Notes on a nanobody against a metal-sulfur cluster assembly factor

Target, the metal-sulfur cluster assembly factor from Anaerolineae: MTGLGSYSETKIERGEVEAIREALRGVFDPEIGMSVVDLGLIREIIPTEEGVEIKMILTTPFCPLASLMVSQVQSAAESAVDRPVKVTLGTEPWHPSMMSREWPA

Starting binder, a nanobody (VHH): QVQLVESGGGLVQPGGSLRLSCAASGFTVSDALIGWYRQAPGKQRELVARFFDGDRTSYADSVKGRFTISGDNAKNTVYLQMNSLKPEDTAVYYCNAIDLLRPVDGSEPHYWGQGTQVTVSS

The predicted pose of the binder on its target:
Amino acid sequence: MTGLGSYSETKIERGEVEAIREALRGVFDPEIGMSVVDLGLIREIIPTEEGVEIKMILTTPFCPLASLMVSQVQSAAESAVDRPVKVTLGTEPWHPSMMSREWPA
Amino acid sequence: QVQLVESGGGLVQPGGSLRLSCAASGFTVSDALIGWYRQAPGKQRELVARFFDGDRTSYADSVKGRFTISGDNAKNTVYLQMNSLKPEDTAVYYCNAIDLLRPVDGSEPHYWGQGTQVTVSS
Repeated sequence: MTGLGSYSETKIERGEVEAIREALRGVFDPEIGMSVVDLGLIREIIPTEEGVEIKMILTTPFCPLASLMVSQVQSAAESAVDRPVKVTLGTEPWHPSMMSREWPA
Repeated sequence: QVQLVESGGGLVQPGGSLRLSCAASGFTVSDALIGWYRQAPGKQRELVARFFDGDRTSYADSVKGRFTISGDNAKNTVYLQMNSLKPEDTAVYYCNAIDLLRPVDGSEPHYWGQGTQVTVSS
């Protein structure tokens, strides 16, 4: 979808965000068994010129599981958009109110 | 002490209905992620439904439209209403809770009930 001039960068960016979010519904917190999307762990998805930046948090601080989850998020997002993805952990405390209000069937 | 007690299982004909209850003590169900799981003989335990605080629910595809999860915070109890039951729904049903507000050793603890048998047979 590049170089054709018929699409706005904003429309392409919205398509990328939705593709990533859908792919991330397949990435699960191993202790809770819910997707990182349904738990509200994905705080930002930002397309940039160099790729896509994702900010995520965890339900509790737990360093060994953090690395696995970050890796799974990065891999799933990169598969969805075929662009480099950078995932960073935020420090915002997680609260149950952050969970998605609409859970997939 | 944290405890989950399931009840309401039994024998029912195909097309029938049952309501399962999960009564909790030692924590508040509105602060917990509640799941109903089932395990048929010789099969892995599978998730049937999830519930959080009355407004977040999900269901396995195999039960969607037939099963409804709900809660009664005054009784600290969660229910699974099972309608249009099929022989394939025969299993031991388990209530699971994850206390989202009280992690232990950096993890949210899982609690399980003893299970209640549901048998759907002619």

The site is mostly loops. Target Glu31 to Met34 meet binder Leu33 in CDR1, Arg50 in CDR2 and parts of CDR3, which also runs along target Thr59 and Thr60. Target Trp94, Pro96, Met99 and Trp103 offer a hydrophobic surface to the CDRs, and nearby target Arg101 forms a salt bridge with binder Asp55. Numbering is sequential along each chain and follows no antibody scheme. All structures and binding effects here come from computation, not measurement.

Step 1 makes four replacements in the binder: F52I, L100F, L101M and S107G. Phe52, Leu100 and Leu101 cover the patch around target Pro96, and Ser107 hydrogen-bonds to target Glu31. Swapped into the starting design, the set is predicted to impair binding severely and is dropped. No reliable pose emerges, and the cause cannot be assigned to one replacement.

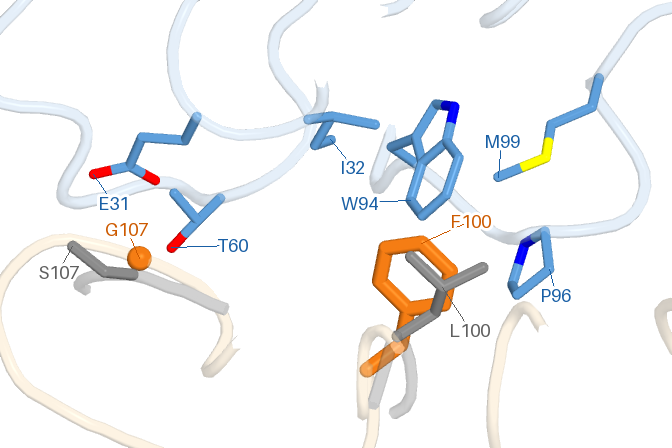
L100F and S107G, with old side chains in gray, new ones in orange and target residues, including Glu31, Trp94 and Pro96, in blue. Here and below, any dashes link polar atoms that lie close in one sampled model; the description keeps to bonds found in a majority of the models.

Step 2 tries I98L in CDR3, where Ile98 rests against target Ile32. The modelled interface is much less stable, so the starting design stays. The variant has no dependable placement; perhaps this hydrophobic contact is sensitive to where the side chain branches.

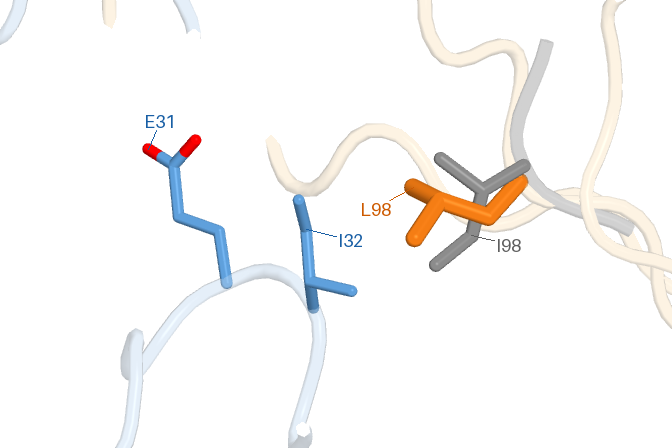
I98L beside target Glu31 and Ile32.

Step 3 tries P103L in CDR3, where Pro103 lies against target Thr60. The predicted change in binding is an increase, and this becomes the best design so far. Leu103 reaches target Ile32 and Thr59, and its backbone hydrogen-bonds to target Thr60. Binder Val104 gains contact with target Trp94, while binder Leu101 leaves target Pro96. Removing proline frees a backbone NH and loosens the loop, which probably lets it settle more closely.

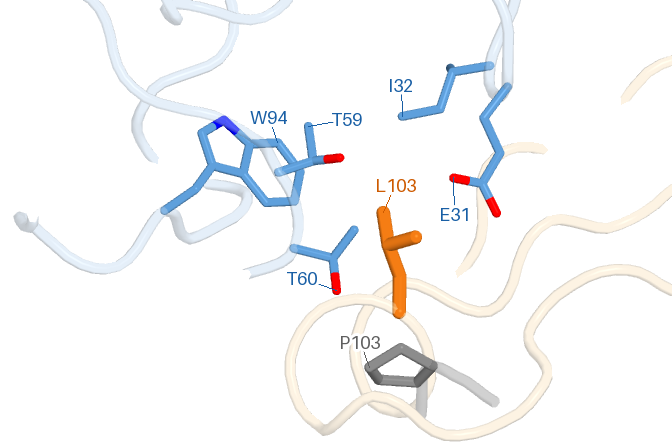
P103L with target Ile32, Thr59, Thr60 and Trp94.

Step 4 repeats I98L, now with Leu103 present and Ile98 still against target Ile32. The model expects diminished binding, and isoleucine stays. Leu98 keeps that contact and hydrogen bonds appear elsewhere, so the contacts do not explain the decline.

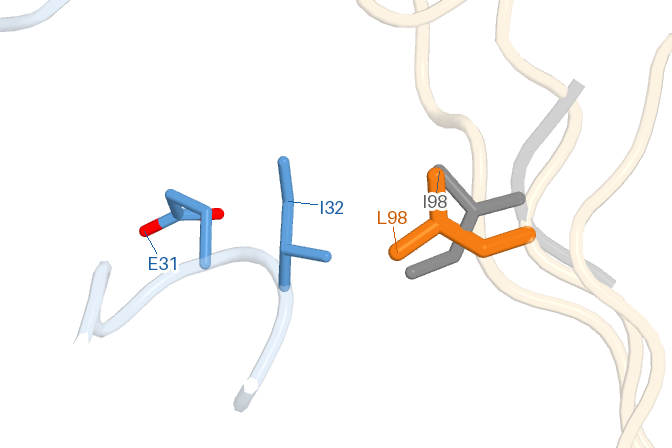
I98L near target Glu31 and Ile32.

Step 5 tries L100I in CDR3, where Leu100 now touches target Trp94 and Pro96. Introduced into the binder, it leaves predicted affinity about the same and is not kept. Ile100 holds target Pro96 but loses Trp94, suggesting that leucine gains little from the latter contact.

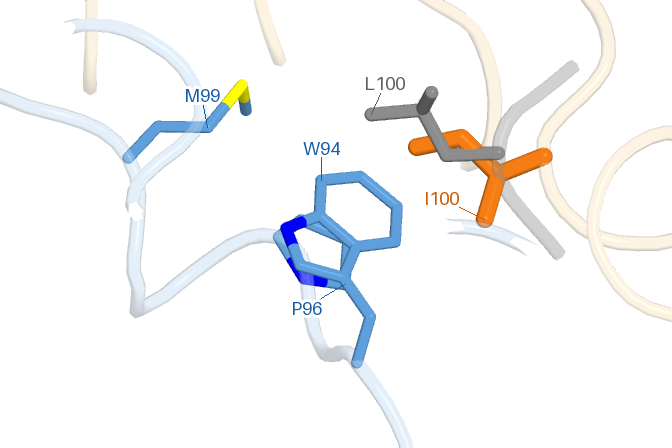
L100I with target Trp94, Pro96 and Met99.

Step 6 tries L100F on the same leucine, beside target Trp94 and Pro96. Swapped into the best design so far, it boosts predicted binding and is carried forward. Phe100 spans target Trp94, Pro96 and Met99, and its flat ring probably covers this patch better than either branched side chain. The same replacement was part of step 1, where the group's result concealed any merit it had.

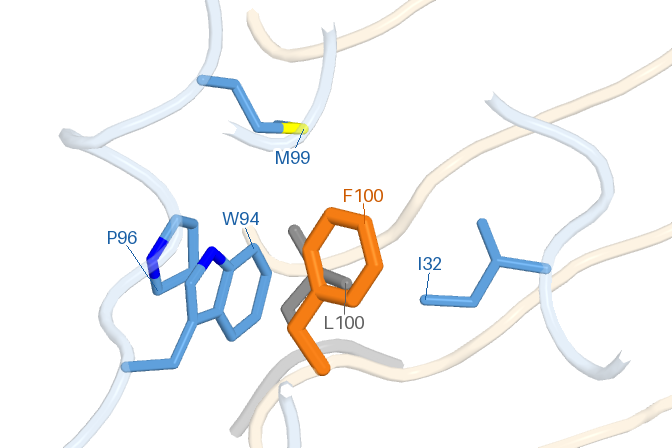
L100F with target Ile32, Trp94, Pro96 and Met99.

Step 7 tries D105G in CDR3, where Asp105 only grazes target Phe62. The modelled interface is plausibly as stable as before, and aspartate stays. Gly105 is just as marginal a contact, so this side chain seems to contribute little.

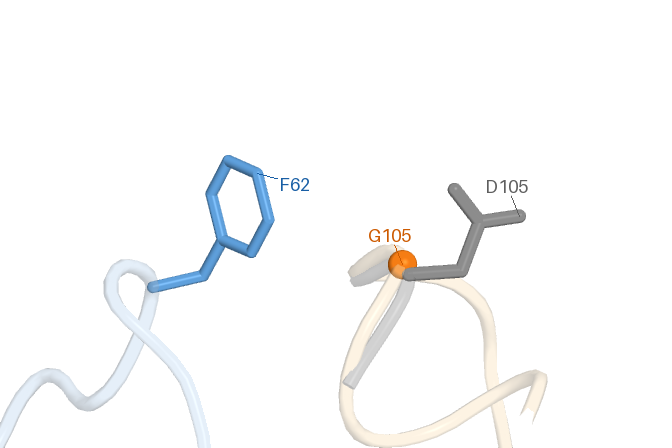
D105G beside target Phe62.

Step 8 tries R56S in CDR2. Arg56 hydrogen-bonds to the backbone of target Ser100 and lies along target Arg101 and Trp103, bringing like charges close. The computed change in binding is a large decrease, and arginine stays. Ser56 reaches only target Trp103, and binder Leu103 loses its hold on target Thr59 and Thr60. Arginine's reach and hydrogen bonding apparently outweigh any repulsion.

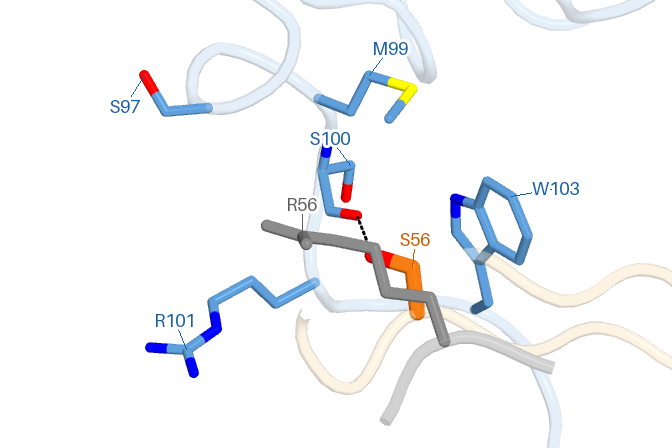
R56S with target Met99, Ser100, Arg101 and Trp103.

Step 9 combines L33F, R50V, R56T and F100W. Leu33, Arg50 and Arg56 all touch target Trp103, the arginines also bond to target backbone, and Phe100 covers the patch around target Pro96. Given these replacements, the model expects greatly diminished binding, and none is kept. No trustworthy pose is found. Losing the arginines' hydrogen bonds may contribute, as may crowding by the larger rings.

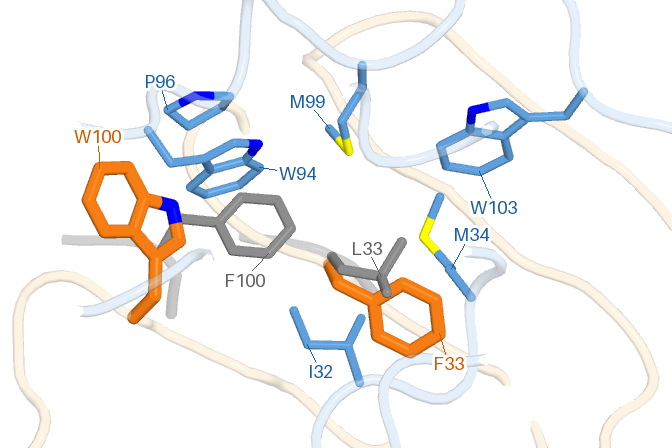
L33F and F100W, laid onto the earlier design's pose, with target Met34, Trp94, Pro96 and Trp103.

Step 10 tries L33F alone, where Leu33 sits against target Met34 and Trp103. Predicted affinity is badly compromised, and leucine stays. Phe33 keeps those contacts and adds target Ile32, Leu39 and Met99, but binder Arg50 loses its hydrogen bond to the backbone of target Gly33. The ring may win its extra contacts by displacing a useful polar one.

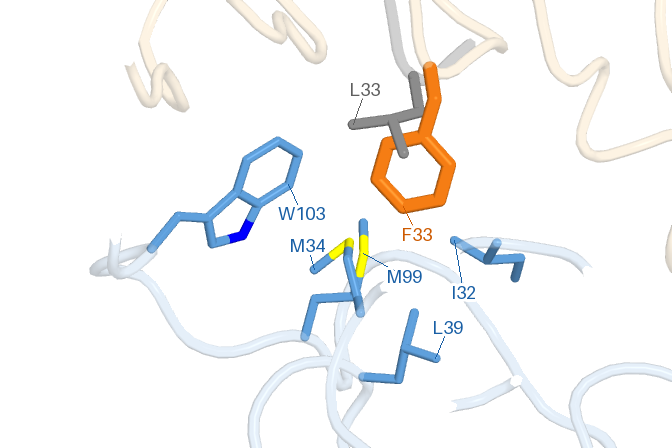
L33F among target Ile32, Met34, Leu39, Met99 and Trp103.

Step 11 tries L33P at the same contact with target Met34 and Trp103. The replacement sharply impairs predicted binding and is dropped. The complex cannot be modelled with confidence. Proline has less reach and no backbone NH, so it may both leave a gap and distort CDR1.

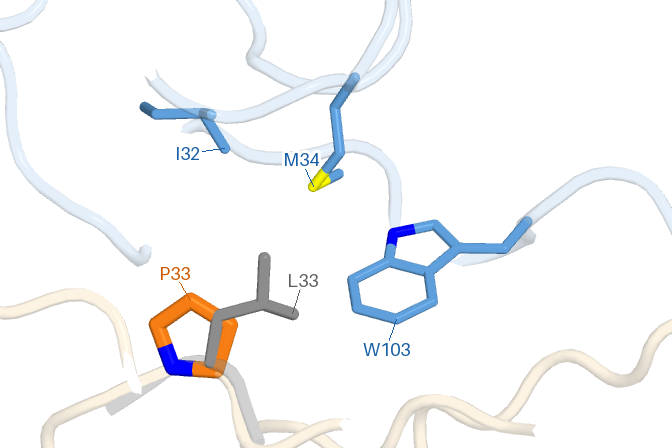
L33P, laid onto the earlier design's pose, with target Ile32, Met34 and Trp103.

Step 12 tries L103G. Leu103 touches target Ile32 and Thr59 and bonds through its backbone to target Thr60. The modelled interface is far less stable, so leucine stays. Gly103 makes no lasting contact, and binder Val104 leaves target Trp94, although binder Gly106 and Glu108 find new contacts along target Thr59 to Pro61. Glycine also has a backbone NH, so the gain in step 3 probably depends on leucine's side chain anchoring the loop.

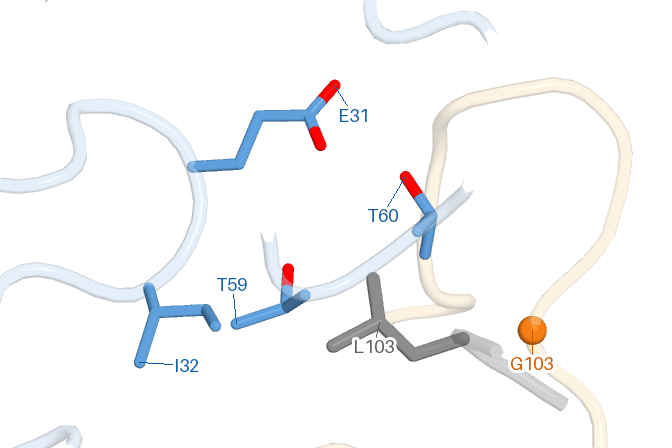
L103G with target Glu31, Ile32, Thr59 and Thr60.

Step 13 tries L33Y, again replacing the leucine against target Met34 and Trp103. The predicted effect on binding is a large decrease, and the replacement is dropped. Tyr33 touches only target Met34. Binder Arg50 loses its bonds to the backbone of target Ile32 and Gly33, and binder Leu103 its bond to target Thr60. As with phenylalanine, the ring seems too bulky for its neighbours.

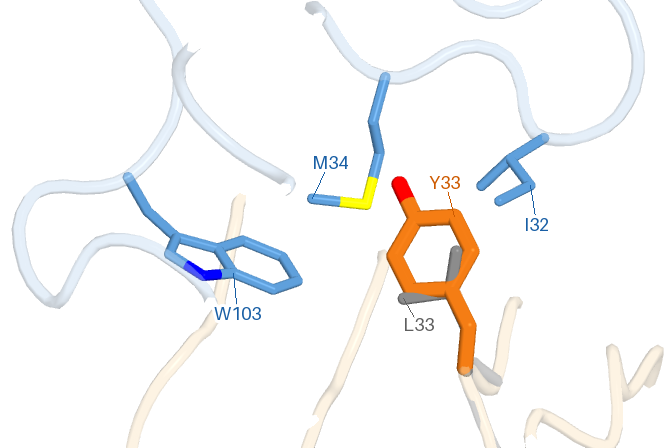
L33Y with target Ile32, Met34 and Trp103.

Step 14 combines V29I in CDR1, G54E in CDR2, and V104I and P109S in CDR3. Val29 and Gly54 have no persistent target contact, Val104 leans on target Trp94, and Pro109 brushes target Glu31. The model expects improved binding, and all four are carried forward. Ile104 keeps target Trp94 and adds a backbone hydrogen bond to target Thr60, while the other new residues make no stable contact. That makes V104I a candidate explanation, but no variant isolates it.

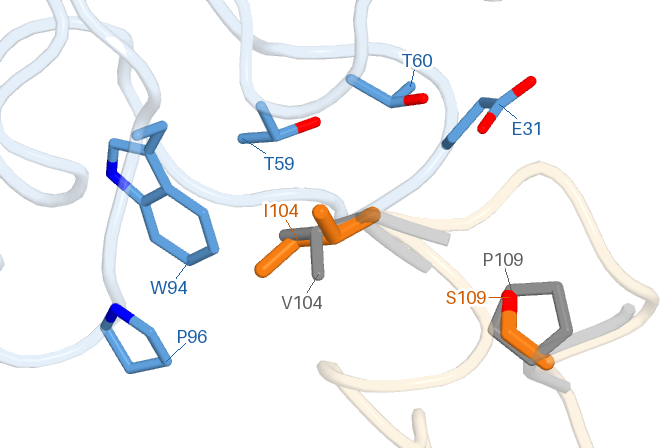
V104I and P109S with target Glu31, Thr60 and Trp94.

Step 15 tries F100W, where Phe100 covers target Trp94, Pro96 and Met99. Introduced into the binder, it gives a much lower predicted affinity and is dropped. Trp100 keeps those contacts and adds target Ile32, but binder Leu33 leaves target Met34 and the salt bridge from binder Asp55 to target Arg101 breaks. The larger ring may shift the whole binder out of position.

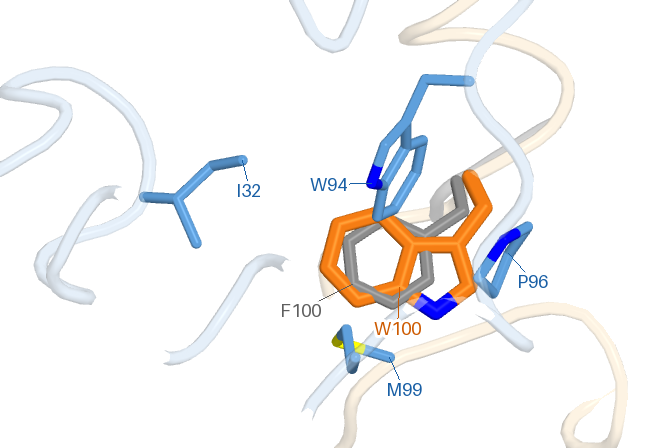
F100W with target Ile32, Trp94, Pro96 and Met99.

Step 16 combines F52Y, T57S, F100R and G106E. Phe52 and Phe100 share target Pro96 and Met99, Thr57 skims target Trp103, and Gly106 skims target Thr60 and Phe62. Swapped into the best design so far, the set severely impairs predicted binding and is dropped. No reliable pose results. A charge on the hydrophobic patch is one possible cause, inseparable here from the other replacements.

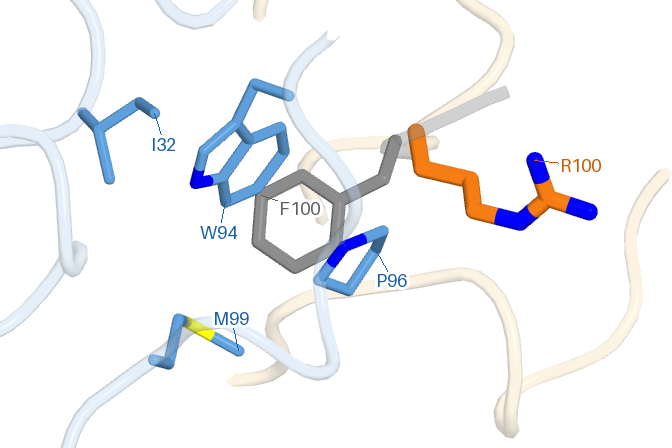
F100R, laid onto the earlier design's pose, with target Trp94, Pro96 and Met99.

Step 17 tries F100K alone, replacing the ring against target Trp94, Pro96 and Met99. The interface is predicted to be far less stable, and phenylalanine stays. The variant finds no convincing placement. Lysine probably gives up the ring's packing and brings a charge that is costly to bury.

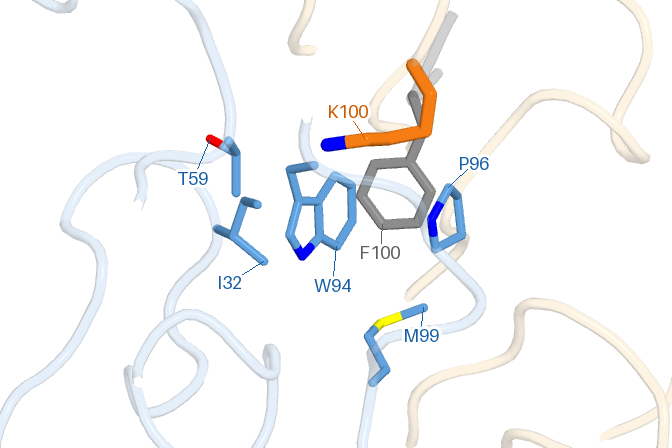
F100K with target Ile32, Thr59, Trp94, Pro96 and Met99.

Step 18 combines S58G, I98V, L103E and D105E. Ser58 touches target Trp103, Ile98 and Leu103 touch target Ile32, and Asp105 grazes target Phe62. The computed change in binding is a decrease, and none is kept. Gly58 and Val98 hardly reach their partners, and Glu105 remains peripheral. Glu103 keeps target Ile32 but trades the backbone bond to target Thr60 for a hydrogen bond to Thr59. Thinner packing may be responsible, though no single replacement can be blamed.

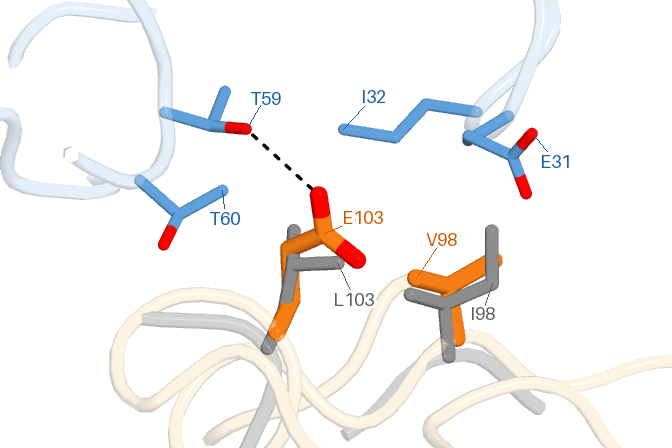
L103E and I98V with target Glu31, Ile32, Thr59 and Thr60.

Step 19 tries S58Y in CDR2, where Ser58 rests on target Trp103. The model expects essentially unaltered binding, and serine stays. Tyr58 only brushes target Trp103 and Pro104, which suggests an edge position with room for a ring but little to gain from it.

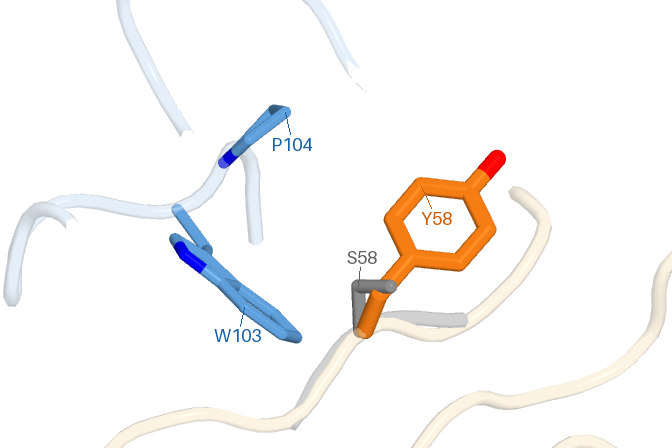
S58Y beside target Trp103 and Pro104.

The best design overall is the one from step 14. It carries V29I, G54E, L100F, P103L, V104I and P109S, and is predicted to bind far better than the start, with a confidently modelled interface.

Final binder: QVQLVESGGGLVQPGGSLRLSCAASGFTISDALIGWYRQAPGKQRELVARFFDEDRTSYADSVKGRFTISGDNAKNTVYLQMNSLKPEDTAVYYCNAIDFLRLIDGSESHYWGQGTQVTVSS

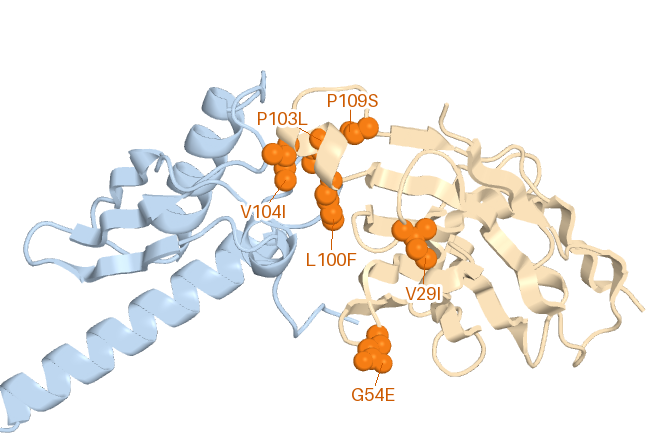
The whole final complex, with the target in pale blue, the binder in pale orange and side chains that differ from the start as orange spheres.

Against this target, the predictions favor hydrophobic side chains of closely matched size. They prefer phenylalanine at binder position 100 over target Trp94, Pro96 and Met99, leucine at 103 and isoleucine at 98 against target Ile32, and leucine at 33 against target Met34 and Trp103. Binder Phe52 and Ile104 extend this surface, though neither position is tested alone.

Around that core, the favored design holds target Thr60 through the CDR3 backbone, bonds to target backbone through binder Arg50, Arg56 and His110, and pairs binder Asp55 with target Arg101. Of these side chains only Arg56 is replaced on its own, and it appears worth keeping despite the neighbouring positive charge. Binder positions 58 and 105 tolerate the single replacements tried, without predicted benefit.

The predictions argue against aromatic rings or proline at binder position 33, serine at 56, leucine at 98, tryptophan or a positive charge at 100, and glycine at 103. They also caution against a larger side chain that touches more of the target while costing its neighbours a hydrogen bond or salt bridge.